# Substitutions in a nanobody modelled against arsenate reductase

Target, arsenate reductase from Lactobacillaceae (possibly a single domain): MINLYVAPSSASSRKARAWLEDHHIPFKERNIKSNPLNADEVKQILRLTENGSEDIISTRSNVFKKLHINLDDLAVSQLVNLVVKYPDLIKRPIIFDDKRLEVGYNEEEIRRFLPREVRVAELRDLESQLSS

Starting binder, a nanobody (VHH): QVQLVESGGGLVQPGGSLRLSCAASRSTFSNTLWGWYRQAPGKERESVASHFGSDFRKYADSVKGRFTISRDNAKNTVYLQMNSLKPEDTAVYYCTTVNYRNKQVSWGQGTQVTVSS

Backbone model:
């Protein structure tokens, strides 16, 4: 099941939603400001990141600026607690399932969430251009 | 038109490592399939590794576990990390990409890899 974490005012969140809808991909949407993540949910997202907190934390957010924190100095438990307390710390949108994560909207990368048989067919078509 | 330039080839001893780079001349957002091919003297060009989006990687059986393909979209660059090199890896290595919107294929000029004592 694909999950979409959004901010209602975010253009990128609207683009991600529209893309999933246009491709008929089932997903669960969550406004993480009105329905904040718990600690386990934050840990789940962190486990999917390549570079940890820097992948998901919005250092340009007003809440981040007001907190005056250095991400390099935080223990994971401290970061998780901050995100639970201040949902606006997290970049939006976040698109993920059990294996894959995309932070923000990228029209190439979001295609990873197409059904596997569709992705395999795309790959075969592109590979055929190389053999001739 | 995307132009591809390979670099990082050279002479290396068996067991050594090389990292090939393939730099693209412009933004490659629609170039979702990237590949490394090689051609040894007297042999046909063969696929070595391919990278499709962020979710598919393929490798020839002869290089599995030794070679790794990766892509840095910010630098418009694809890499081939080659470890535990063998004399049979000696070849000219070519980078290629396919644009999924218009199916245009681009090839690099090739870079020589020689594995010899």
């Amino acid at each position: 099941m694909i999950n979409l974490y959004v901010a209602p005012s975010s253009a990128s969140s609207r683009k991600a939603r529209a893309w999933l809808e246009d491709h008929h991909i089932p997903f669960k949407e969550r406004n993480i400001k009105s329905n904040p993540l718990n600690a386990d949910e934050v840990k789940q997202i962190l486990r999917l990141t390549e570079n940890g907190s820097e992948d998901i934390i919005s250092t340009r957010s007003n809440v981040f600026k007001k907190l005056h924190i250095n991400l390099d100095d935080l223990a994971v438990s401290q970061l998780v607690n901050l995100v639970v307390k201040y949902p606006d710390l997290i970049k939006r949108p976040i698109i993920f399932d059990d294996k894959r994560l995309e932070v923000g909207y990228n029209e190439e990368e979001i295609r990873r969430f197409l059904p596997r048989e569709v992705r395999v067919a795309e790959l075969r078509d592109l590979e055929s251009q190389l053999s001739s | 038109q995307v132009q591809l330039v390979e670099s990082g080839g050279g002479l290396v001893q068996p067991g050594g490592s090389l990292r090939l780079s393939c730099a693209a001349s412009r933004s490659t957002f629609s170039n979702t399939l990237w590949g490394w091919y090689r051609q040894a003297p007297g042999k046909e060009r063969e696929s070595v590794a391919s990278h499709f989006g962020s979710d598919f990687r393929k490798y020839a059986d002869s290089v599995k576990g030794r070679f790794t393909i990766s892509r840095d979209n910010a630098k418009n660059t694809v890499y081939l990390q080659m470890n535990s090199l063998k004399p049979e890896d000696t070849a000219v290595y070519y980078c290629t990409t396919v644009n999924y919107r218009n199916k245009q294929v681009s090839w690099g000029q090739g870079t020589q890899v020689t594995v010899s004592s």

The site lay in the largely helical C-terminal stretch of the target, from Glu107 to Leu130. Its first part was highly charged, with Glu107, Glu108 and Glu109 followed by Arg111, Arg112, Arg116 and Arg119. Further along, the hydrophobic Val120, Leu123, Leu126 and Leu130 were interspersed with Glu122, Asp125, Glu127 and Gln129. The binder approached this surface with all three complementarity-determining regions (CDRs) and some framework residues.

All structures were computed, and every binding outcome below was derived from those models rather than measured. Residues are numbered sequentially along each chain, without an antibody numbering scheme. Substitutions were made in the binder, and each trial was built on and compared with the current lead, initially the starting design.

## Trial 1: K103F

The predicted binding outlook for K103F was negative. In the current lead, Lys103 of CDR3 formed a salt bridge with target Asp125 and rested against Leu126 and Gln129. Phenylalanine offers a nonpolar surface but cannot pair with a carboxylate. Losing that pairing may have mattered in this background, although the variant could not be placed reliably enough to tell. It was not retained.

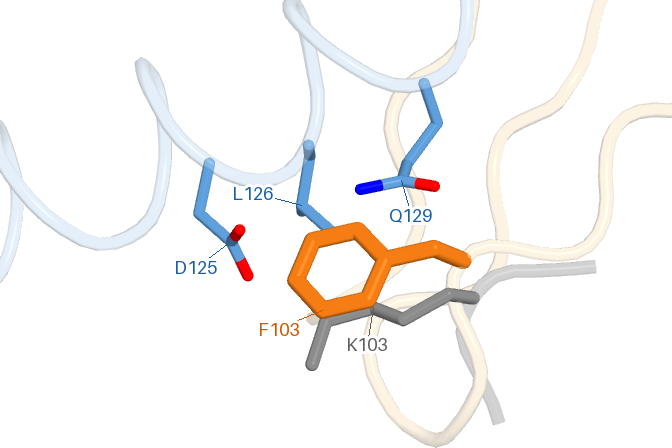
K103F laid onto the earlier pose beside target Asp125, Leu126 and Gln129, with the old side chain gray, the new one orange and target residues blue. Throughout, dashed lines are the polar contacts of just the one model drawn; the description keeps to bonds found in a majority of the models.

## Trial 2: K103D

After K103D, the predicted affinity for the target was much lower. The substitution replaced the lysine that had paired with target Asp125 with a short acid, and no dependable binding geometry emerged. Repulsion from Asp125, together with the loss of the aliphatic chain that had lain along Leu126 and Gln129, was a plausible cause. Lys103 was kept.

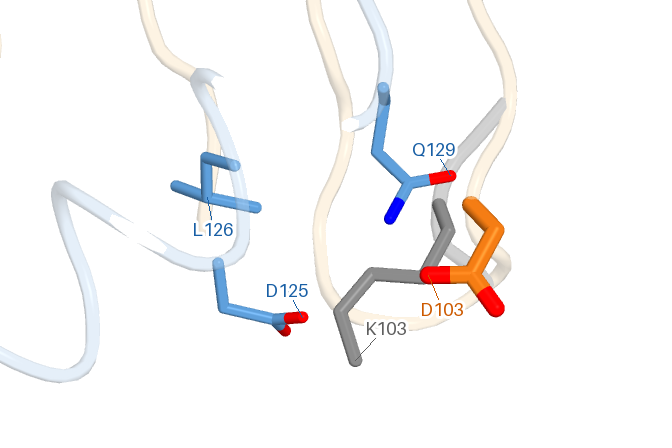
K103D superimposed on the earlier pose, with target Asp125, Leu126 and Gln129.

## Trial 3: D55R

In a word, the prediction for D55R was worse. Asp55 in CDR2 had formed a salt bridge with target Arg119, whereas the position of the arginine variant on the target remained uncertain. A long, positively charged side chain was probably a poor match, in both size and charge, for a patch already rich in arginine. The current lead was unchanged.

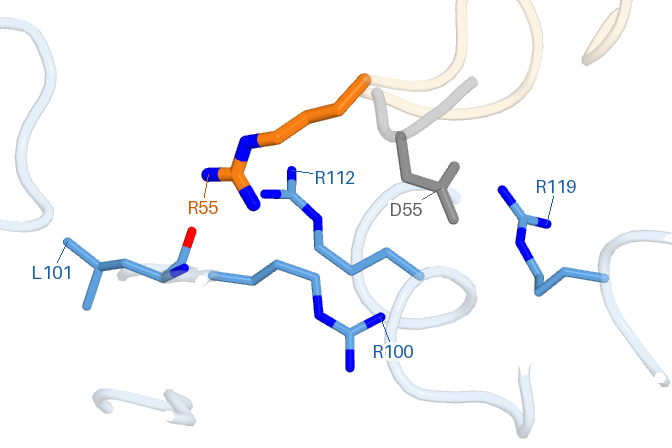
D55R overlaid on the earlier pose, near target Arg100, Arg112 and Arg119.

## Trial 4: F56H

The F56H form of the binder was predicted to grip the target less tightly. Phe56 in CDR2 had lain against target Val120 and Leu123 and alongside Arg116 and Arg119. The histidine variant gave no trustworthy arrangement from which to read new contacts. Histidine keeps a ring but is considerably more polar, which presumably suited the valine and leucine surface less well. Phe56 stayed.

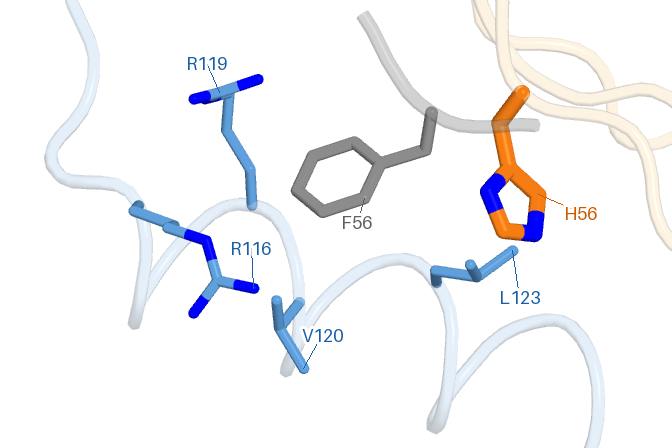
F56H with target Arg116, Arg119, Val120 and Leu123.

## Trial 5: F52W

F52W weakened predicted binding. Phe52, also in CDR2, had fitted against target Arg119, Glu122, Leu123 and Leu126. Tryptophan preserves aromatic character, so its larger ring system may simply have been hard to accommodate there. The modelled complex was too uncertain to confirm crowding, and the substitution was dropped.

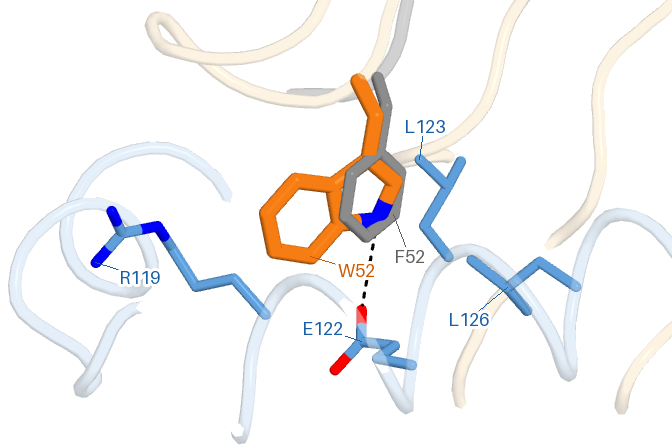
F52W with target Arg119, Glu122, Leu123 and Leu126.

## Trial 6: Y100D

The Y100D variant was predicted to bind the target about equally well. Binder Tyr100 in CDR3 had leaned on target Arg111 and Leu126, while the aspartate only grazed Glu108 and Leu126. The ring therefore appeared to contribute little on balance in this background, despite its visible contacts. With no gain from the change, the tyrosine was retained.

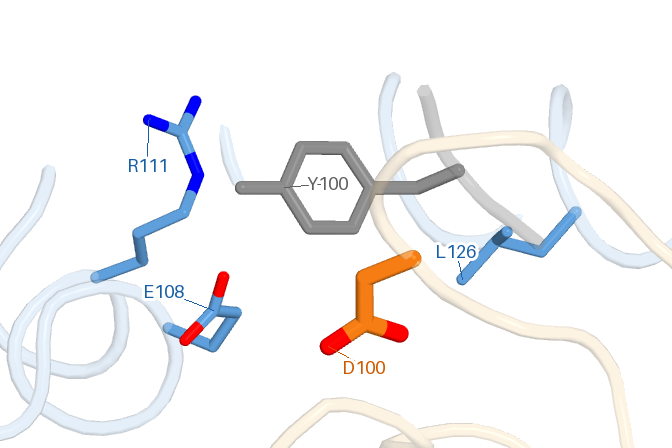
Y100D with target Glu108, Arg111 and Leu126.

## Trial 7: F29S

For F29S, the predicted binding outlook was positive. Phe29 in CDR1 had made only glancing contact with target Glu108, whereas Ser29 formed a hydrogen bond to it. Its neighbours also engaged: binder Ser30 bonded to Glu109 through both backbone and side chain, and Asn31 bonded to the backbone of Glu108. A small hydroxyl-bearing residue probably let the loop settle against these glutamates.

Elsewhere, binder Phe52 lost contact with target Glu122, and Asp55 exchanged its salt bridge to Arg119 for one to target Arg100. The F29S variant became the current lead.

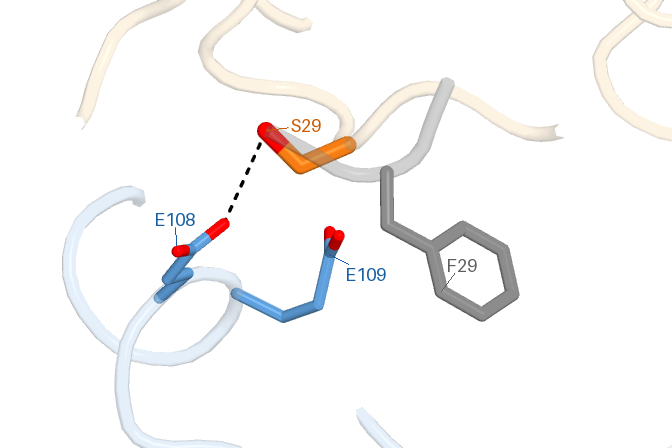
F29S beside target Glu108 and Glu109, with the previous binder laid onto the new pose.

## Trial 8: L33I

After L33I, the computed affinity was much lower. Leu33 in CDR1 had sat against target Leu126 and Glu127, and the isoleucine variant could not be positioned with any certainty. The two residues share size and hydrophobicity, but isoleucine branches closer to the backbone. The result thus suggested a strict shape requirement, either at the interface or within the loop. Leu33 was kept.

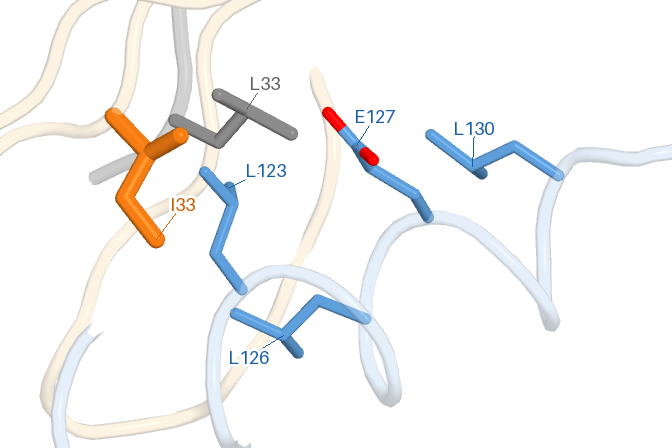
L33I with target Leu123, Leu126, Glu127 and Leu130.

## Trial 9: S54Y+F56L

The prediction for S54Y+F56L could be summed up as neutral. In CDR2, Ser54 had scarcely reached target Arg100, while Tyr54 lay against both Arg100 and Arg112. Leu56 kept the contacts of Phe56 with Arg116, Arg119 and Val120 but no longer reached Leu123.

Binder Ser50 also gained a hydrogen bond to target Glu127, Phe52 regained Glu122, and Asn31 traded its bond to Arg119 for contact with Arg111. A gain at position 54 may have offset a loss at 56, but neither substitution was tested alone. The pair was not carried forward.

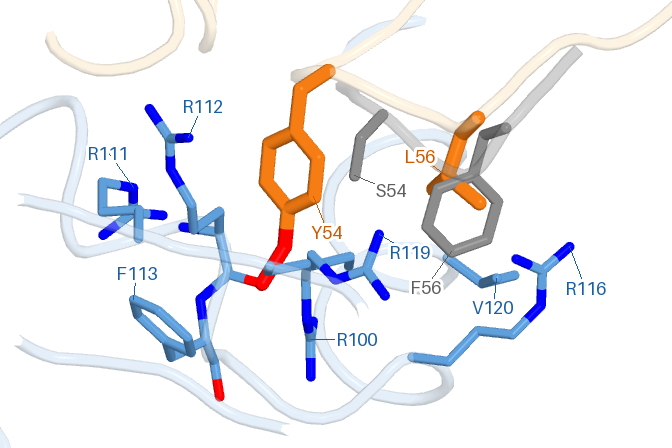
S54Y+F56L with target Arg100, Arg112, Arg116, Arg119 and Val120.

## Trial 10: N31L

With N31L, the modelled grip on the target was looser. Asn31 in CDR1 had formed hydrogen bonds to target Arg119 and the backbone of Glu108. Leucine, similar in size but without polar side-chain atoms, merely rested on Arg111. Binder Asp55 recovered its salt bridge to Arg119, while Phe52 lost contact with that residue. The missing hydrogen bonds were the likeliest cause of the decline, and Asn31 remained.

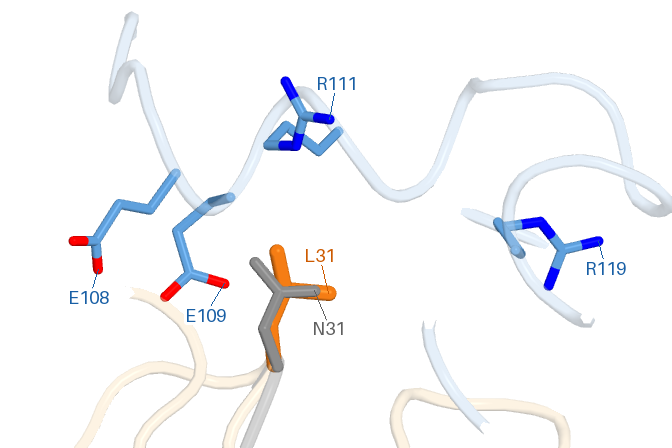
N31L with target Glu108, Glu109, Arg111 and Arg119.

## Trial 11: D55Y

D55Y greatly weakened binding in the model. The salt bridge from binder Asp55 to target Arg100 gave way to a tyrosine lying against Arg112 and Arg119. Surrounding contacts shifted as well. Binder Ser30 moved its backbone bond from Glu109 to Glu108, Ser54 bonded to Glu109, and Asn31 came to rest on Glu108, while both Asn31 and Phe52 lost Arg119.

The bulky ring seemed to have rearranged its neighbours at a cost that the new contacts did not repay. The variant was discarded.

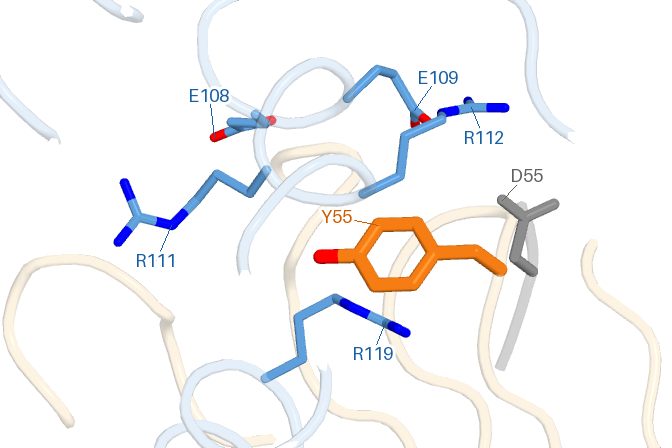
D55Y near target Glu108, Glu109, Arg112 and Arg119, with the previous binder laid onto the new pose.

## Trial 12: N31D

The N31D variant was expected to bind the target less well. Asp31 formed salt bridges with target Arg111 and Arg119, replacing the hydrogen bonds of Asn31 to Arg119 and the Glu108 backbone. In CDR3, Val105 also lost contact with target Leu130.

Although the salt bridges looked attractive, aspartate lacks the hydrogen-bond donor of the asparagine side chain and brought a negative charge close to Glu108 and Glu109. Together with N31L, this suggested that the position favoured a neutral amide. The current lead stood.

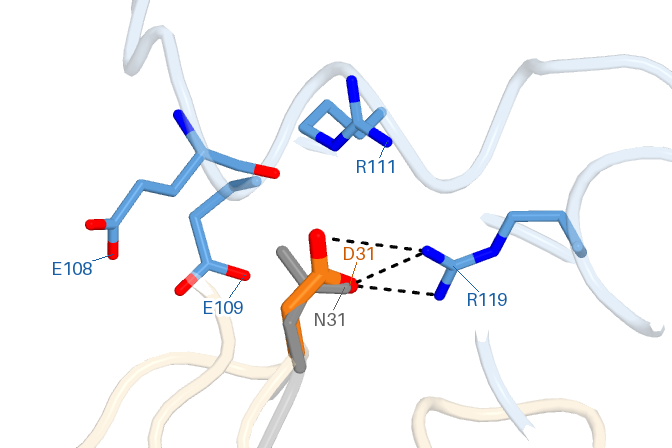
N31D with target Glu108, Glu109, Arg111 and Arg119.

## Trial 13: D55T

The computed binding outlook for D55T was neutral. Threonine gave up the salt bridge to target Arg100 and only brushed Arg116. Binder Asn31 gained contact with Arg111, while hydrogen bonds from Ser29 to Glu108 and from binder Tyr100 to Arg111 disappeared.

The contacts did not explain why these losses cost so little. The result did imply that a negative charge at position 55 was dispensable here, and that the arginine and tyrosine variants had suffered from more than its removal. Asp55 was retained.

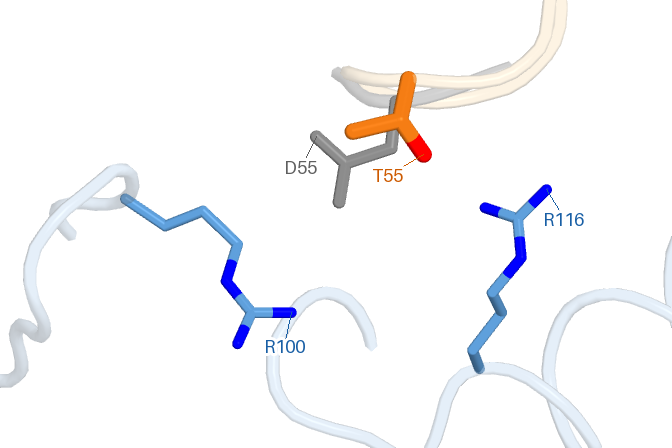
D55T with target Arg100 and Arg116.

## Trial 14: V98S

After V98S, the modelled affinity fell sharply. Val98 in CDR3 had nestled among target Leu126, Gln129 and Leu130, whereas serine made only a hydrogen bond to Gln129. Binder Lys103 lost Leu126, framework Trp107 lost Leu130, and binder Arg101 lost a salt bridge to Glu108.

New contacts from binder Leu33 to Leu123 and Leu130, and a salt bridge from Asp55 to Arg116, did not compensate. The valine probably anchored a hydrophobic cluster around the target leucines, and it was kept.

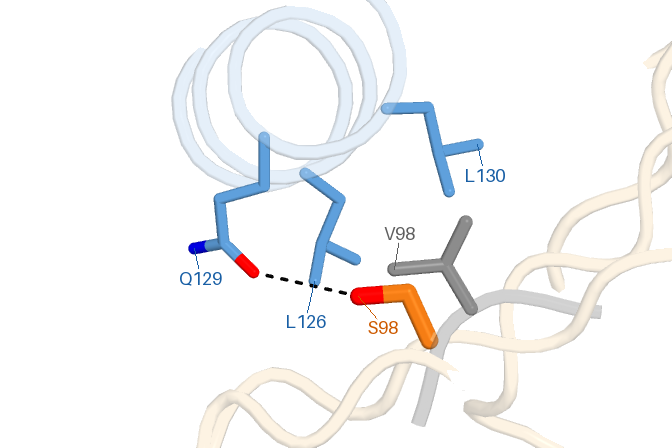
V98S with target Leu126, Gln129 and Leu130.

## Trial 15: S54W+N99W

Put in a word, the predicted result of S54W+N99W was better. Where Ser54 in CDR2 had hardly met target Arg100, Trp54 spread across Glu109, Arg111 and Arg112 and formed a hydrogen bond to Glu109. An indole suits such a surface, since it can lie along arginine side chains while donating a bond to a carboxylate. In CDR3, Trp99 only skimmed target Leu126, as Asn99 had done.

Binder Asn31 gained hydrogen bonds to Glu108 and Arg111 and packed against the latter. Ser30 lost its backbone bond to Glu109, and Asn31 and Phe52 both lost Arg119. The contacts pointed towards Trp54, but no variant separated the two substitutions, so the gain belonged to the pair. Both joined F29S in the current lead.

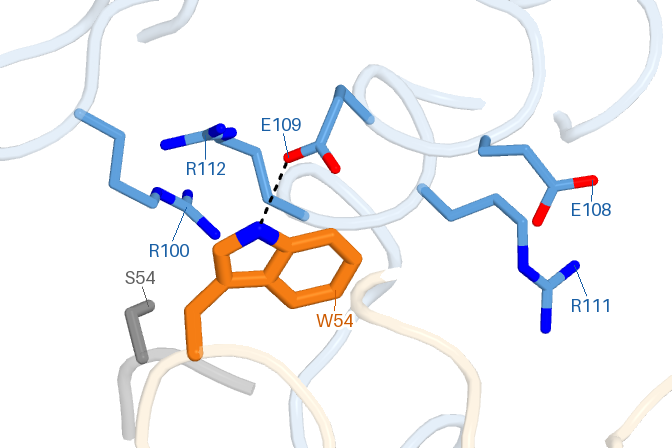
S54W, from the S54W+N99W trial, with target Arg100, Glu108, Glu109, Arg111 and Arg112.

## Trial 16: V98D

The V98D form was predicted to hold the target far less tightly. It placed a carboxylate where binder Val98 had met target Leu126, Gln129 and Leu130, and yielded no credible docking arrangement. Burying a charge against leucines is generally costly. As with serine, the result was consistent with a need for a nonpolar side chain, and Val98 stayed.

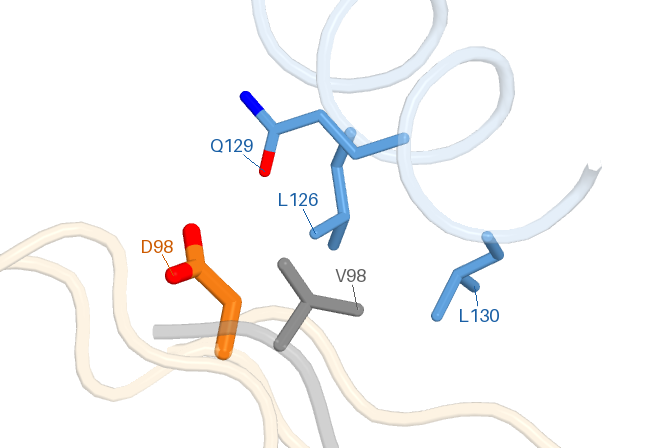
V98D with target Leu126, Gln129 and Leu130.

## Trial 17: F52L+D55W

F52L+D55W substantially weakened predicted binding. Leu52 kept the contacts of Phe52 with target Leu123 and Leu126 but lost Glu122. Asp55, which in the current lead formed salt bridges with Arg116 and Arg119, became a tryptophan lying against Arg119, Val120 and Leu123. Neighbouring binder Trp54 lost its hold on Glu109 and Arg111.

The pattern recalled the disruption caused by tyrosine at position 55, although the contribution of F52L could not be separated. Neither substitution was adopted.

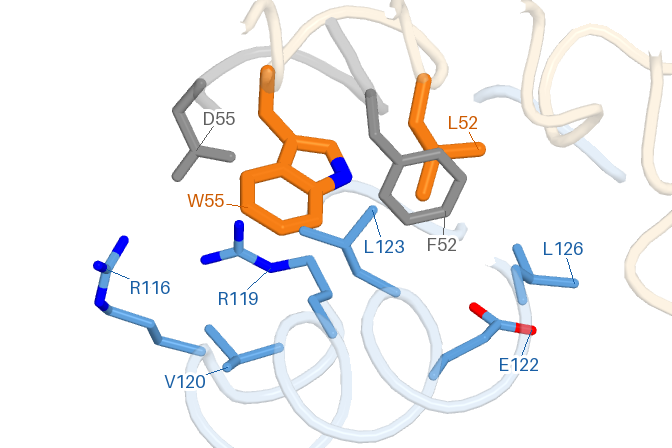
F52L+D55W with target Arg116, Arg119, Val120, Glu122, Leu123 and Leu126.

## Trial 18: K103F

Made in the current lead, the K103F variant was predicted to bind the target about equally well. Lys103 had lain against target Asp125 and Gln129 and formed a salt bridge with Asp125. Phe103 rested on Leu126 and Gln129 instead, while binder Val105 lost Gln129 and Leu130.

The same substitution had been unfavourable in the starting design. The contacts gained since then around CDR1 and CDR2 may have made the salt bridge less important. Lys103 was retained.

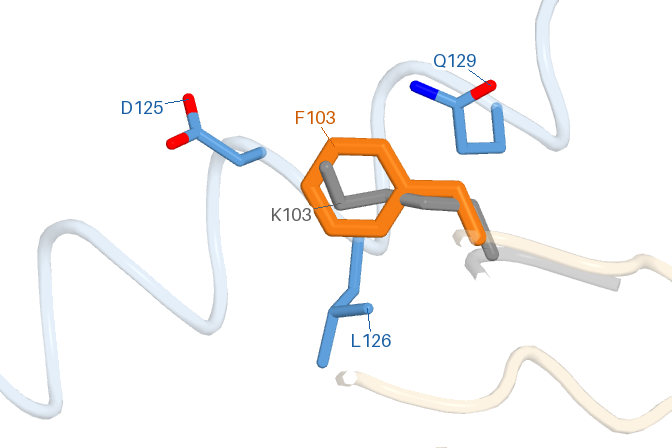
K103F with target Asp125, Leu126 and Gln129.

## Final design

The best design overall carried F29S+S54W+N99W. It was predicted to bind far better than the starting nanobody, with moderate confidence in the modelled interface.

Final sequence: QVQLVESGGGLVQPGGSLRLSCAASRSTSSNTLWGWYRQAPGKERESVASHFGWDFRKYADSVKGRFTISRDNAKNTVYLQMNSLKPEDTAVYYCTTVWYRNKQVSWGQGTQVTVSS

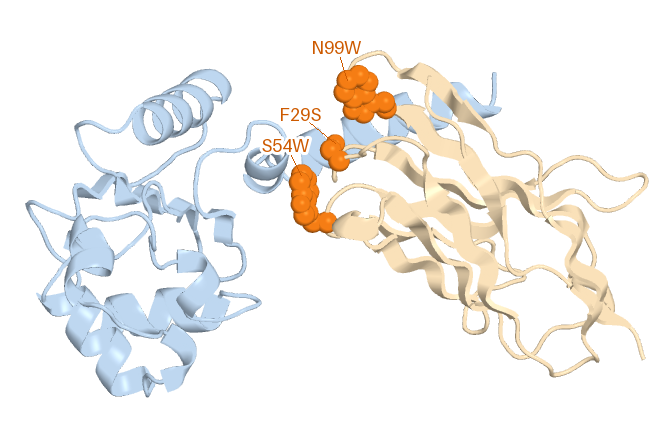
The whole final complex, with the target pale blue, the binder pale orange and the side chains changed by F29S+S54W+N99W shown as orange spheres.

## What the predictions favoured

At the hydrophobic end of the site, the predictions favoured closely fitted nonpolar side chains. Binder Leu33, Phe52 and Val98 converged on target Leu126, Phe56 covered Val120 and Leu123, and Tyr37, Thr96, Val105 and Trp107 surrounded Leu130. Serine and aspartate at position 98 fared badly, as did isoleucine at 33. Tryptophan at 52 and histidine at 56 were also disfavoured.

Around target Glu108, Glu109 and Arg111, the models preferred small, neutral hydrogen-bonding residues in CDR1, notably Ser29 and Asn31, supported by Ser30. Binder Trp54 covered the adjoining glutamate and arginine surface, although its predicted benefit was seen only together with Trp99. Binder Tyr100 made contacts but was replaceable in the starting design.

Salt bridges joined binder Asp55 to target Arg116 and Arg119, Lys58 to Glu127, Arg101 to Glu107 and Glu108, and Lys103 to Asp125. Those at 55 and 103 could be given up in some backgrounds, and those at 58 and 101 were not tested. The predictions favoured a small residue at 55, either aspartate or threonine. They argued against arginine or a large ring at that position, and against an acid at 31, 98 or 103.